The target is a DUF7344 domain-containing protein from Haloarculaceae, with the sequence: MTGQETRTQPSLDAALTALADRKRRRVLVSLFGSGPESPSPPLHLHELHRVETEPQSFEIDMCHVHLPKLADEGYIQWDRDTGEIARGPRFDELRPLLDCLVENADELSGDVF

The starting design is a 63-residue minibinder with three helices: FDEEEARRYFRRARARRRGDDDDDELRREVESAVRIAEQLKRIYPGYPREALMRFLERIVFAN

In silico complex, binder last:
């Protein structure tokens, strides 16, 4: 490896920004699954809003703000026609953060995910 | 990594967001945030510590 930093500060800024919102964290943690070696099945938006009190508002926010943001950064692939959400080409940049958050999930508030 | 400085930061951040507190819950939340901050600092040693602290403040102490 060429340096002690595997990513630049702008890349980590984007990763932290992506994880700063609870809805985005839920998507990314769901795609993360049980670990980096598990194949992530395609995720559908309907699977996420099952636990929401206001599912239409949740879908609007996800479709207009959060999923486009994650897709633009390359963290997810989102097929608007099928509703499928999958890991994107830059998803692996999030793994160290996701590992850390998931490892400590029991000590965090329930609203973290 | 200065754990006492981080503990002081998260204590203040928690108090600003809640006002009243359960002392046991406050202690537990602050120690969890410090532990996670220390872990993230080891993963990203060149990243600004204050930015990691603000990130954790947002996700741990949100109302």
């Amino acid at each position: 490896m060429t340096g002690q930093e595997t990513r630049t500060q702008p890349s980590l800024d984007a990763a932290l920004t992506a994880l700063a919102d609870r809805k985005r964290r839920r998507v990314l943690v769901s795609l993360f699954g049980s670990g980096p070696e598990s194949p992530s099945p395609p995720l559908h938006l309907h699977e996420l809003h099952r636990v929401e009190t206001e599912p239409q508002s949740f879908e609007i926010d996800m479709c207009h703000v959060h999923l486009p943001k994650l897709a633009d950064e390359g963290y997810i692939q989102w097929d608007r026609d099928t509703g499928e959400i999958a890991r994107g080409p830059r998803f692996d940049e999030l793994r160290p953060l996701l590992d850390c958050l998931v490892e400590n999930a029991d000590e965090l508030s329930g609203d973290v995910f | 990594f200065d754990e006492e400085e981080a503990r002081r930061y998260f204590r203040r951040a928690r108090a600003r967001r809640r006002g009243d507190d359960d002392d046991d819950e406050l202690r537990r939340e602050v120690e969890s945030a410090v532990r996670i901050a220390e872990q993230l600092k080891r993963i990203y040693p060149g990243y600004p510590r204050e930015a990691l602290m603000r990130f954790l403040e947002r996700i741990v102490f949100a109302n």

The site combines two stretches of the target. One presents Leu12, Leu16, Leu19 and Ala20, bordered by Asp13 and Arg25. The other presents Leu97, Cys100, Leu101 and Leu108, bordered by Asn104 and Glu107. All structures and binding outcomes described here are computed predictions, not measurements.

In the starting design, binder helix 2 lies along the second stretch, with Ser32, Ile36, Gln39 and Leu40 in contact and Arg35 forming a salt bridge to target Glu107. Tyr44 and Tyr47, in the following binder loop, meet at target Leu12. From binder helix 3, Phe55, Arg58 and Ile59 cover the target from Leu16 to Arg25. Each candidate carries edits to the binder and is compared with the reference, the best design up to that point.

## Candidate 1

Ile36Glu with Phe55Ile gives a large loss of predicted affinity. In the reference, binder Ile36 rests against target Asn104 and Leu108, and binder Phe55 covers target Leu16 and Leu19. The candidate cannot be placed reliably, so its contacts are unknown. A charge in one nonpolar contact and a smaller side chain in the other plausibly loosen both helices at once. Neither edit is kept.

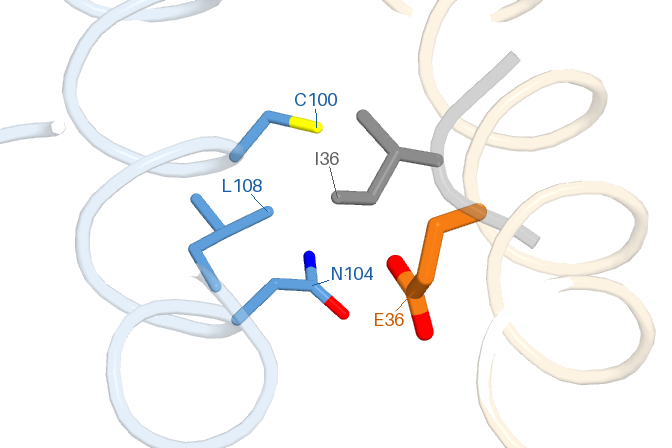
Ile36Glu, laid onto the reference pose, with the old side chain in gray, the new one in orange and target Cys100, Asn104 and Leu108 in blue. Dashes in these pictures mark polar contacts in a single prediction; the discussion ignores those that don't recur across predictions.

## Candidate 2

Ile36Tyr and Tyr47Met make predicted binding weaker. Binder Tyr36 keeps the isoleucine's partners, adds target Cys100 and Leu101, and hydrogen-bonds to the target backbone at Leu101 and Asn104. Binder Met47 still touches target Leu12 and Leu16 but lacks the hydroxyl that bonded to target Asp13. Added contacts thus do not guarantee a better design, although the cost cannot be assigned to either edit. The reference stands.

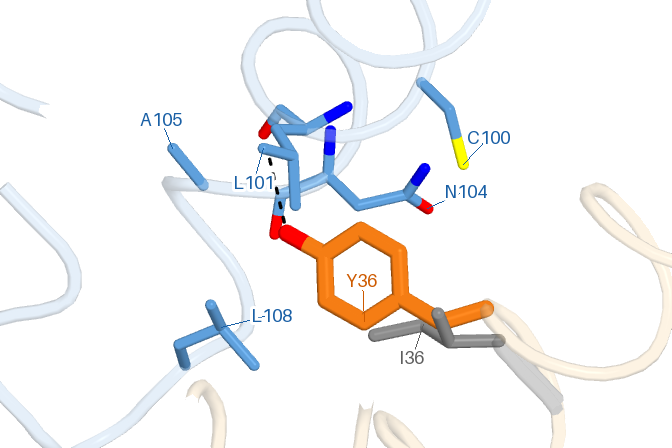
Ile36Tyr beside target Cys100, Leu101, Asn104 and Leu108.

## Candidate 3

With Arg35Tyr and Ile36Phe, the design is predicted to be a much weaker binder. Tyrosine cannot reproduce the salt bridge from binder Arg35 to target Glu107, and phenylalanine needs more room than isoleucine beside target Asn104 and Leu108. No dependable model of this complex emerges, so lost charge pairing and crowding on helix 2 are only possible explanations. Both edits are dropped.

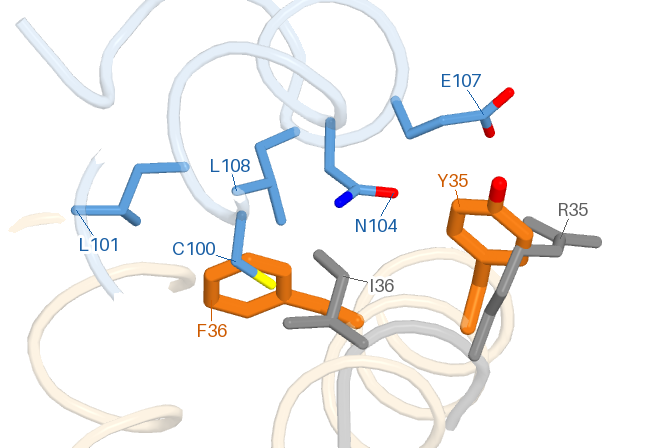
Ile36Phe and Arg35Tyr with target Asn104, Glu107 and Leu108.

## Candidate 4

Modelled binding after Tyr44Glu and Tyr47Phe is about the same. Binder Glu44 keeps target Leu12 but loses target Leu97. Binder Phe47 gives up target Asp13, stays on target Leu12 and Leu16, and now reaches target Leu97. The binder shifts, and its Phe55 gains target Leu101. The new nonpolar contacts may compensate for those the loop loses. The reference is unchanged.

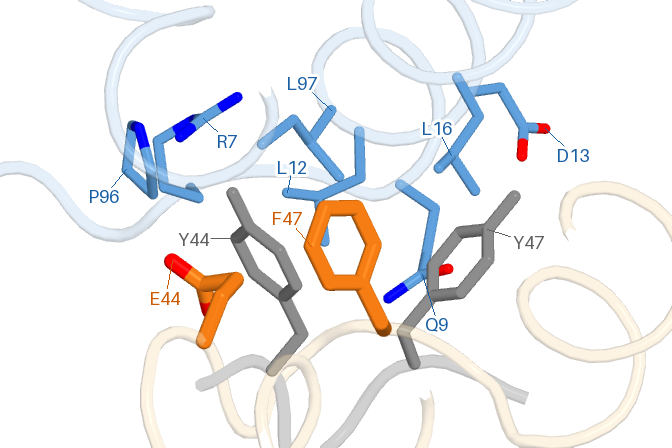
Tyr47Phe and Tyr44Glu with target Leu12, Asp13, Leu16 and Leu97.

## Candidate 5

As a result of Tyr44Trp and Ile59Leu, predicted affinity falls. The larger ring of binder Trp44 adds target Pro96 to Leu12 and Leu97, and binder Leu59 meets target Arg25 and Leu101 as isoleucine does. Binder Ile36 also gains target Cys100. These contacts do not explain the decline, and the edits are discarded.

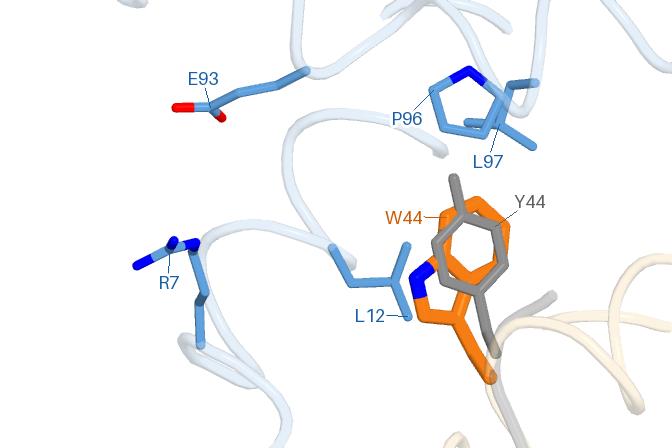
Tyr44Trp near target Leu12, Pro96 and Leu97.

## Candidate 6

Tyr47Leu with Ile59Tyr gives a loss of predicted affinity. Leucine in the loop cannot make the tyrosine's hydrogen bond to target Asp13. On helix 3, a bulky ring replaces the isoleucine lying against target Arg25 and Leu101, and it may not fit there. The candidate's placement is too uncertain to confirm this, and the starting design remains the reference.

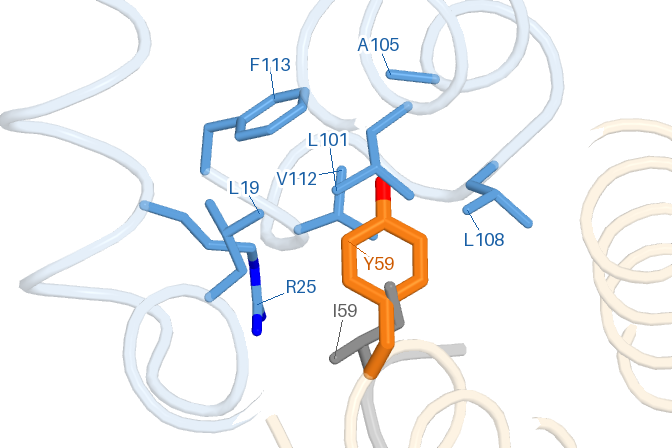
Ile59Tyr with target Leu19, Arg25, Leu101 and Leu108.

## Candidate 7

Glu29Asp and Ile59Ala make predicted binding much stronger. Binder Glu29, on helix 2, has no lasting partner, whereas the shorter Asp29 touches target Leu108 and hydrogen-bonds to both backbone and side chain of target Ser109. Binder Glu25 also reaches that serine. Binder Ala59 keeps target Arg25 but releases target Leu101, while binder Ile36 and Arg58 lose target Leu108 and Ala20, respectively.

Aspartate appears to hold its carboxylate at a suitable distance from this target loop, and alanine may let helix 3 settle more easily. Their contributions cannot be separated, and both are carried into the new reference.

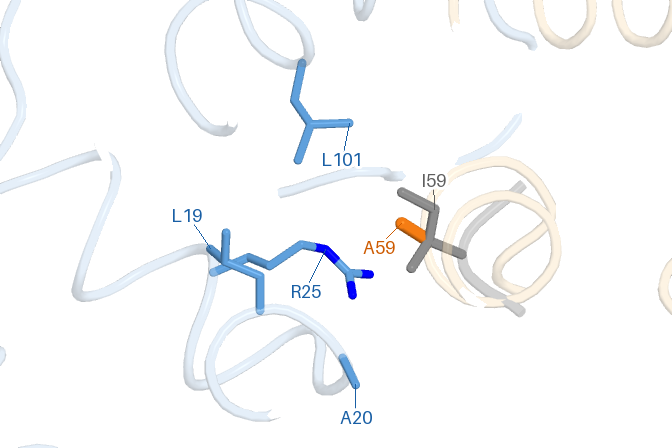
Ile59Ala with target Leu19, Ala20, Arg25 and Leu101.

## Candidate 8

With Tyr47Leu and Arg58Gln, the design is predicted to be a stronger binder. In the reference, binder Tyr47 contacts target Gln9, Leu12, Asp13 and Leu16. The leucine retains only target Leu12, and the hydrogen bond to target Asp13 disappears. Binder residue 58 merely grazes target Ala20 and Arg25 in both designs.

The contacts do not account for the gain, though removing a positive charge near target Arg25 may help. Tyr47Leu also appears in candidate 6, so its result seems to depend on the accompanying residues. Both edits are carried forward.

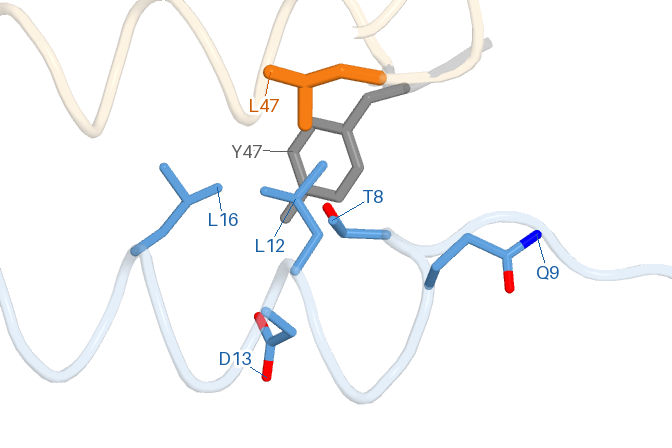
Tyr47Leu with target Gln9, Leu12, Asp13 and Leu16.

## Candidate 9

Computed binding after Leu26Glu and Glu50Ala is weaker. Neither binder position, on helices 2 and 3 respectively, holds a persistent target contact before or after. Elsewhere, binder Arg18 loses its packing against target Ser109. An indirect effect on the arrangement of the binder's helices is possible but not shown. The edits are not kept.

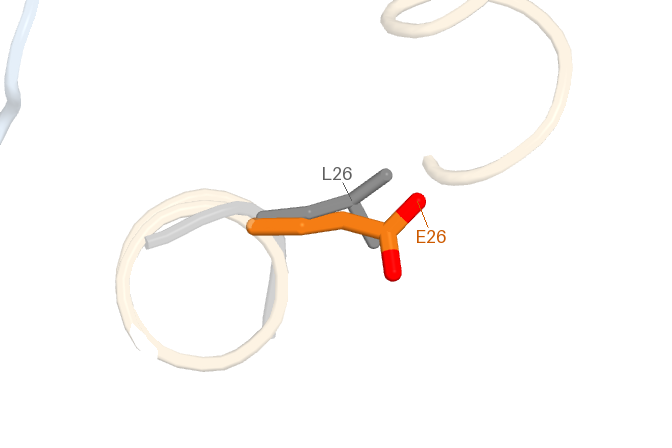
Leu26Glu, with no target residue close enough to be drawn.

## Candidate 10

As a result of Glu4Pro and Ala51Arg, predicted affinity drops. Binder Ala51, early in helix 3, only brushes target Thr8. The arginine lies against target Thr8 and Leu16, forms a salt bridge with target Asp13 and hydrogen-bonds to target Thr17. Binder residue 4 stays out of the interface.

Binder Asp29, Phe55 and Gln58 gain contacts, but binder Arg18 lets go of target Ser109 and binder Ala59 no longer rests on target Arg25. Proline, which lacks a backbone amide hydrogen, may disturb helix 1 enough to outweigh the new interactions. The reference stays as it is.

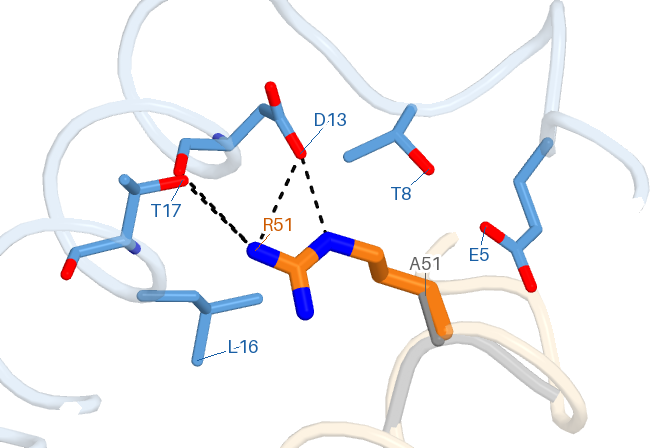
Ala51Arg with target Glu5, Thr8, Asp13, Leu16 and Thr17.

## Candidate 11

Phe55Pro with Ala59Thr gives a large loss of predicted affinity. Proline removes the ring covering target Leu16 and Leu19 and is likely to distort helix 3. Threonine adds a branched, polar group where alanine meets target Arg25. The complex has no trustworthy geometry, so these reasons rest on general chemistry. Both edits are rejected.

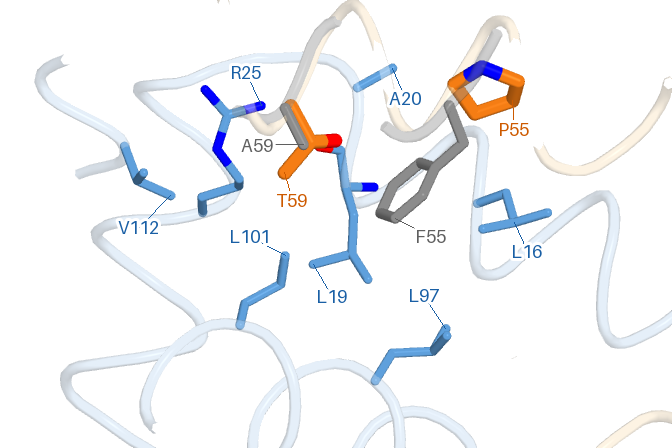
Ala59Thr and Phe55Pro with target Leu16, Leu19 and Arg25.

## Candidate 12

Tyr44Thr and Val60Ile make modelled binding much weaker. Binder Tyr44 spans target Leu12 and Leu97, whereas threonine reaches only the former. Binder residue 60, on helix 3, touches target Leu108 either way. Although binder Ile36 and Phe55 gain nonpolar contacts, target Ser109 loses its packing with binder Arg18 and Glu25 and its backbone hydrogen bond to binder Asp29.

Candidate 4 tolerates a similar loss at position 44, but there binder Phe47 takes over target Leu97. The absence of such a substitute may matter here. Neither edit is retained.

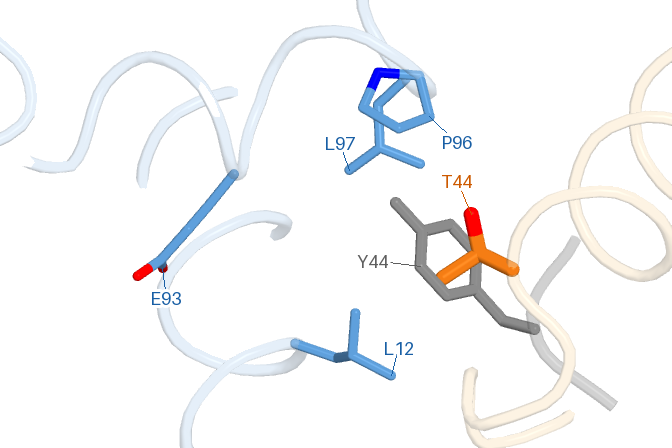
Tyr44Thr near target Leu12, Pro96 and Leu97.

## Candidate 13

With Gln58Glu and Ala59Gly, the design is expected to be a far weaker binder. Binder Glu58 loses the glutamine's marginal contact with target Ala20 and Arg25. Binder Gly59 trades packing on that arginine for a backbone hydrogen bond, which binder Val60 also gains. Binder Ile36 and Phe55 add contacts, but binder Arg18 and Glu25 leave target Ser109. That loss, or glycine's tendency to destabilize a helix, could underlie the result. The reference is retained.

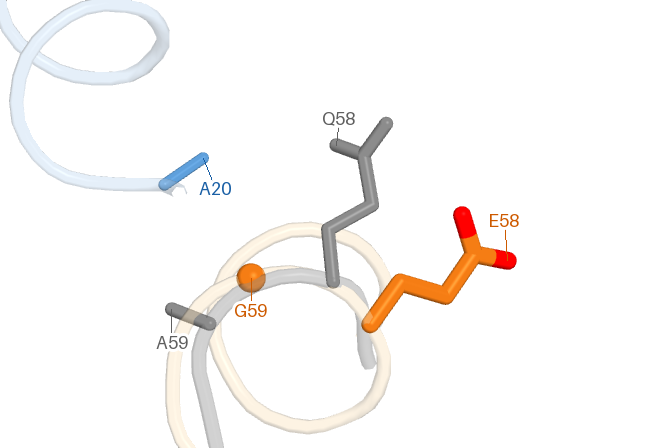
Ala59Gly and Gln58Glu near target Ala20, with the old binder laid onto the new pose.

## Candidate 14

Predicted binding after Glu25Tyr and Ala59Val is much weaker. Binder Tyr25, on helix 2, preserves the contact with target Ser109, and binder Val59 adds target Val112 to Arg25. Binder Arg18, however, loses both its hydrogen bond and its packing with target Ser109. Valine is bulkier and less suited to a helix than alanine, but the tyrosine could equally be responsible. The edits are dropped.

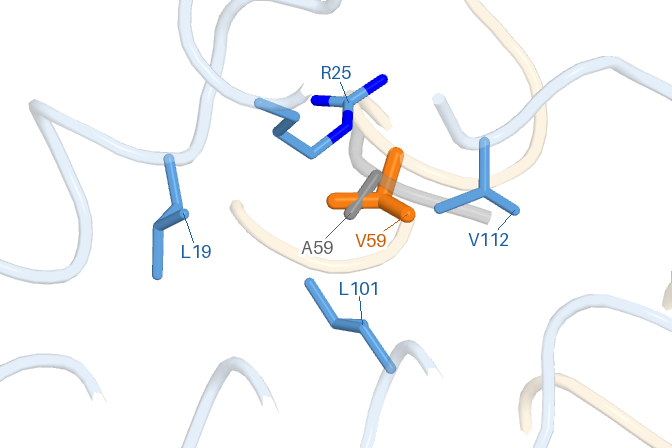
Ala59Val with target Leu19, Arg25, Leu101 and Val112.

## Candidate 15

As a result of Ala51Arg and Val60Leu, predicted affinity rises. In place of alanine's glancing contact, binder Arg51 again lies along target Thr8 and Leu16, pairs with target Asp13 and hydrogen-bonds to target Thr17. Its aliphatic stem and charged tip suit this mixed surface. Binder Leu60 keeps the valine's contact with target Leu108. Binder Asp29 and Gln58 pick up target Leu108 and Ala20, respectively, and binder Arg18 loses packing against target Ser109 but keeps its hydrogen bond.

The contrast with candidate 10 suggests that Glu4Pro is costly, that Val60Leu is helpful, or both. Ala51Arg and Val60Leu enter the reference.

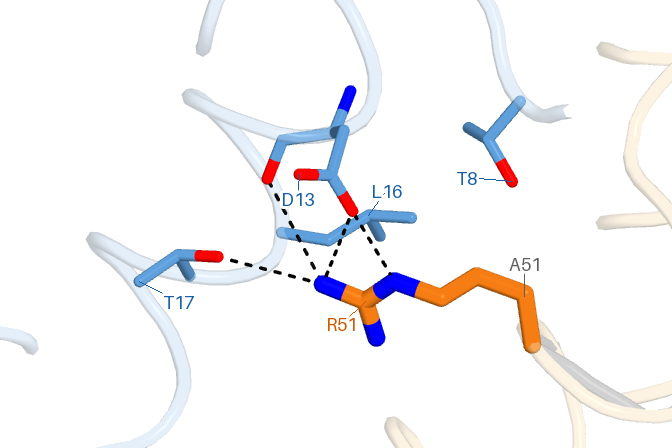
Ala51Arg with target Thr8, Asp13, Leu16 and Thr17.

## Candidate 16

Arg14Thr with Gln39Gly gives a large loss of predicted affinity. Binder Gln39 lies against target Cys100 and hydrogen-bonds to target Glu103 and Asn104, whereas glycine scarcely reaches the cysteine. On helix 1, binder residue 14 loses a faint contact with target Ser109. Binder Ile36, Ile43 and Phe55 gain contacts, but binder Glu25 and Asp29 loosen their hold on the target loop around Ser109. Lost hydrogen bonds and a more flexible helix 2 are plausible causes, though neither edit is tested alone. Both are discarded.

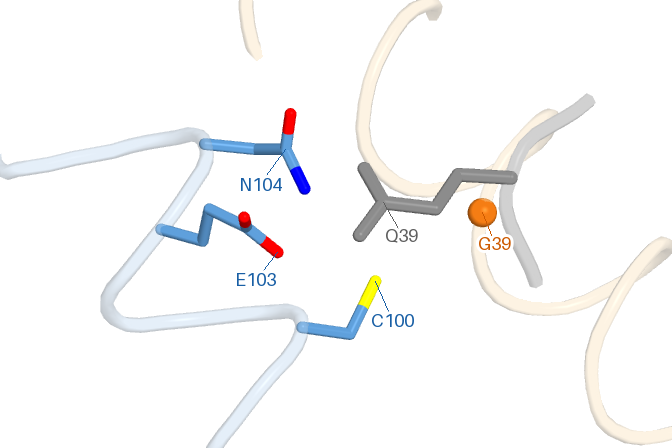
Gln39Gly with target Cys100, Glu103 and Asn104.

## Final design

The best design is candidate 15, which carries Glu29Asp, Tyr47Leu, Ala51Arg, Arg58Gln, Ile59Ala and Val60Leu and is predicted to bind far more strongly than the starting design. Its sequence is: FDEEEARRYFRRARARRRGDDDDDELRRDVESAVRIAEQLKRIYPGLPRERLMRFLEQALFAN

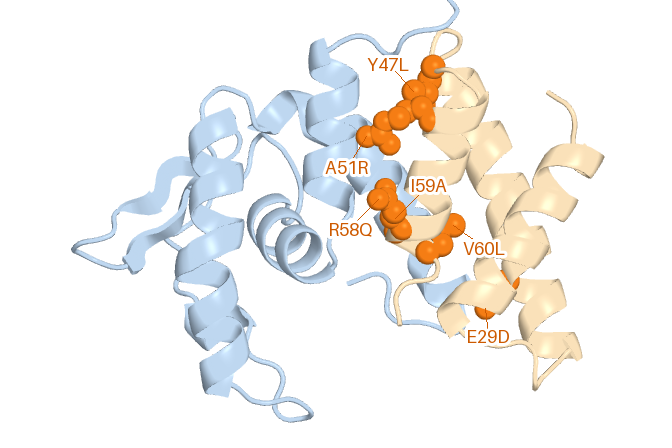
The final complex, with the target in pale blue, the binder in pale orange and the side chains that differ from the start as orange spheres.

## What the target favors

Because the edits come in pairs, preferences at single positions are inferred. The predictions favor a nonpolar center, with binder Ile36, Leu40, Tyr44, Leu47, Phe55 and Leu60 lying over the target's leucine-rich surface. Target Leu97 appears to benefit from an aromatic ring in the binder loop, at position 44 or 47.

Around this center, the predictions favor polar side chains of matching length and charge. Binder Asp29, supported by Arg18 and Glu25, holds target Ser109, where contacts erode in many of the poorer candidates. Binder Gln39 bonds to target Glu103 and Asn104, and binder Arg35 and Arg51 pair with target Glu107 and Asp13, respectively. Near target Arg25, the favored binder residues are neutral glutamine at 58 and small, helix-forming alanine at 59.

The predictions disfavor designs with proline or glycine introduced into the binder's helices, an acidic or aromatic residue at position 36, or a side chain larger than alanine at position 59. Extra contacts alone do not raise predicted affinity, particularly when existing polar anchors are lost along the way.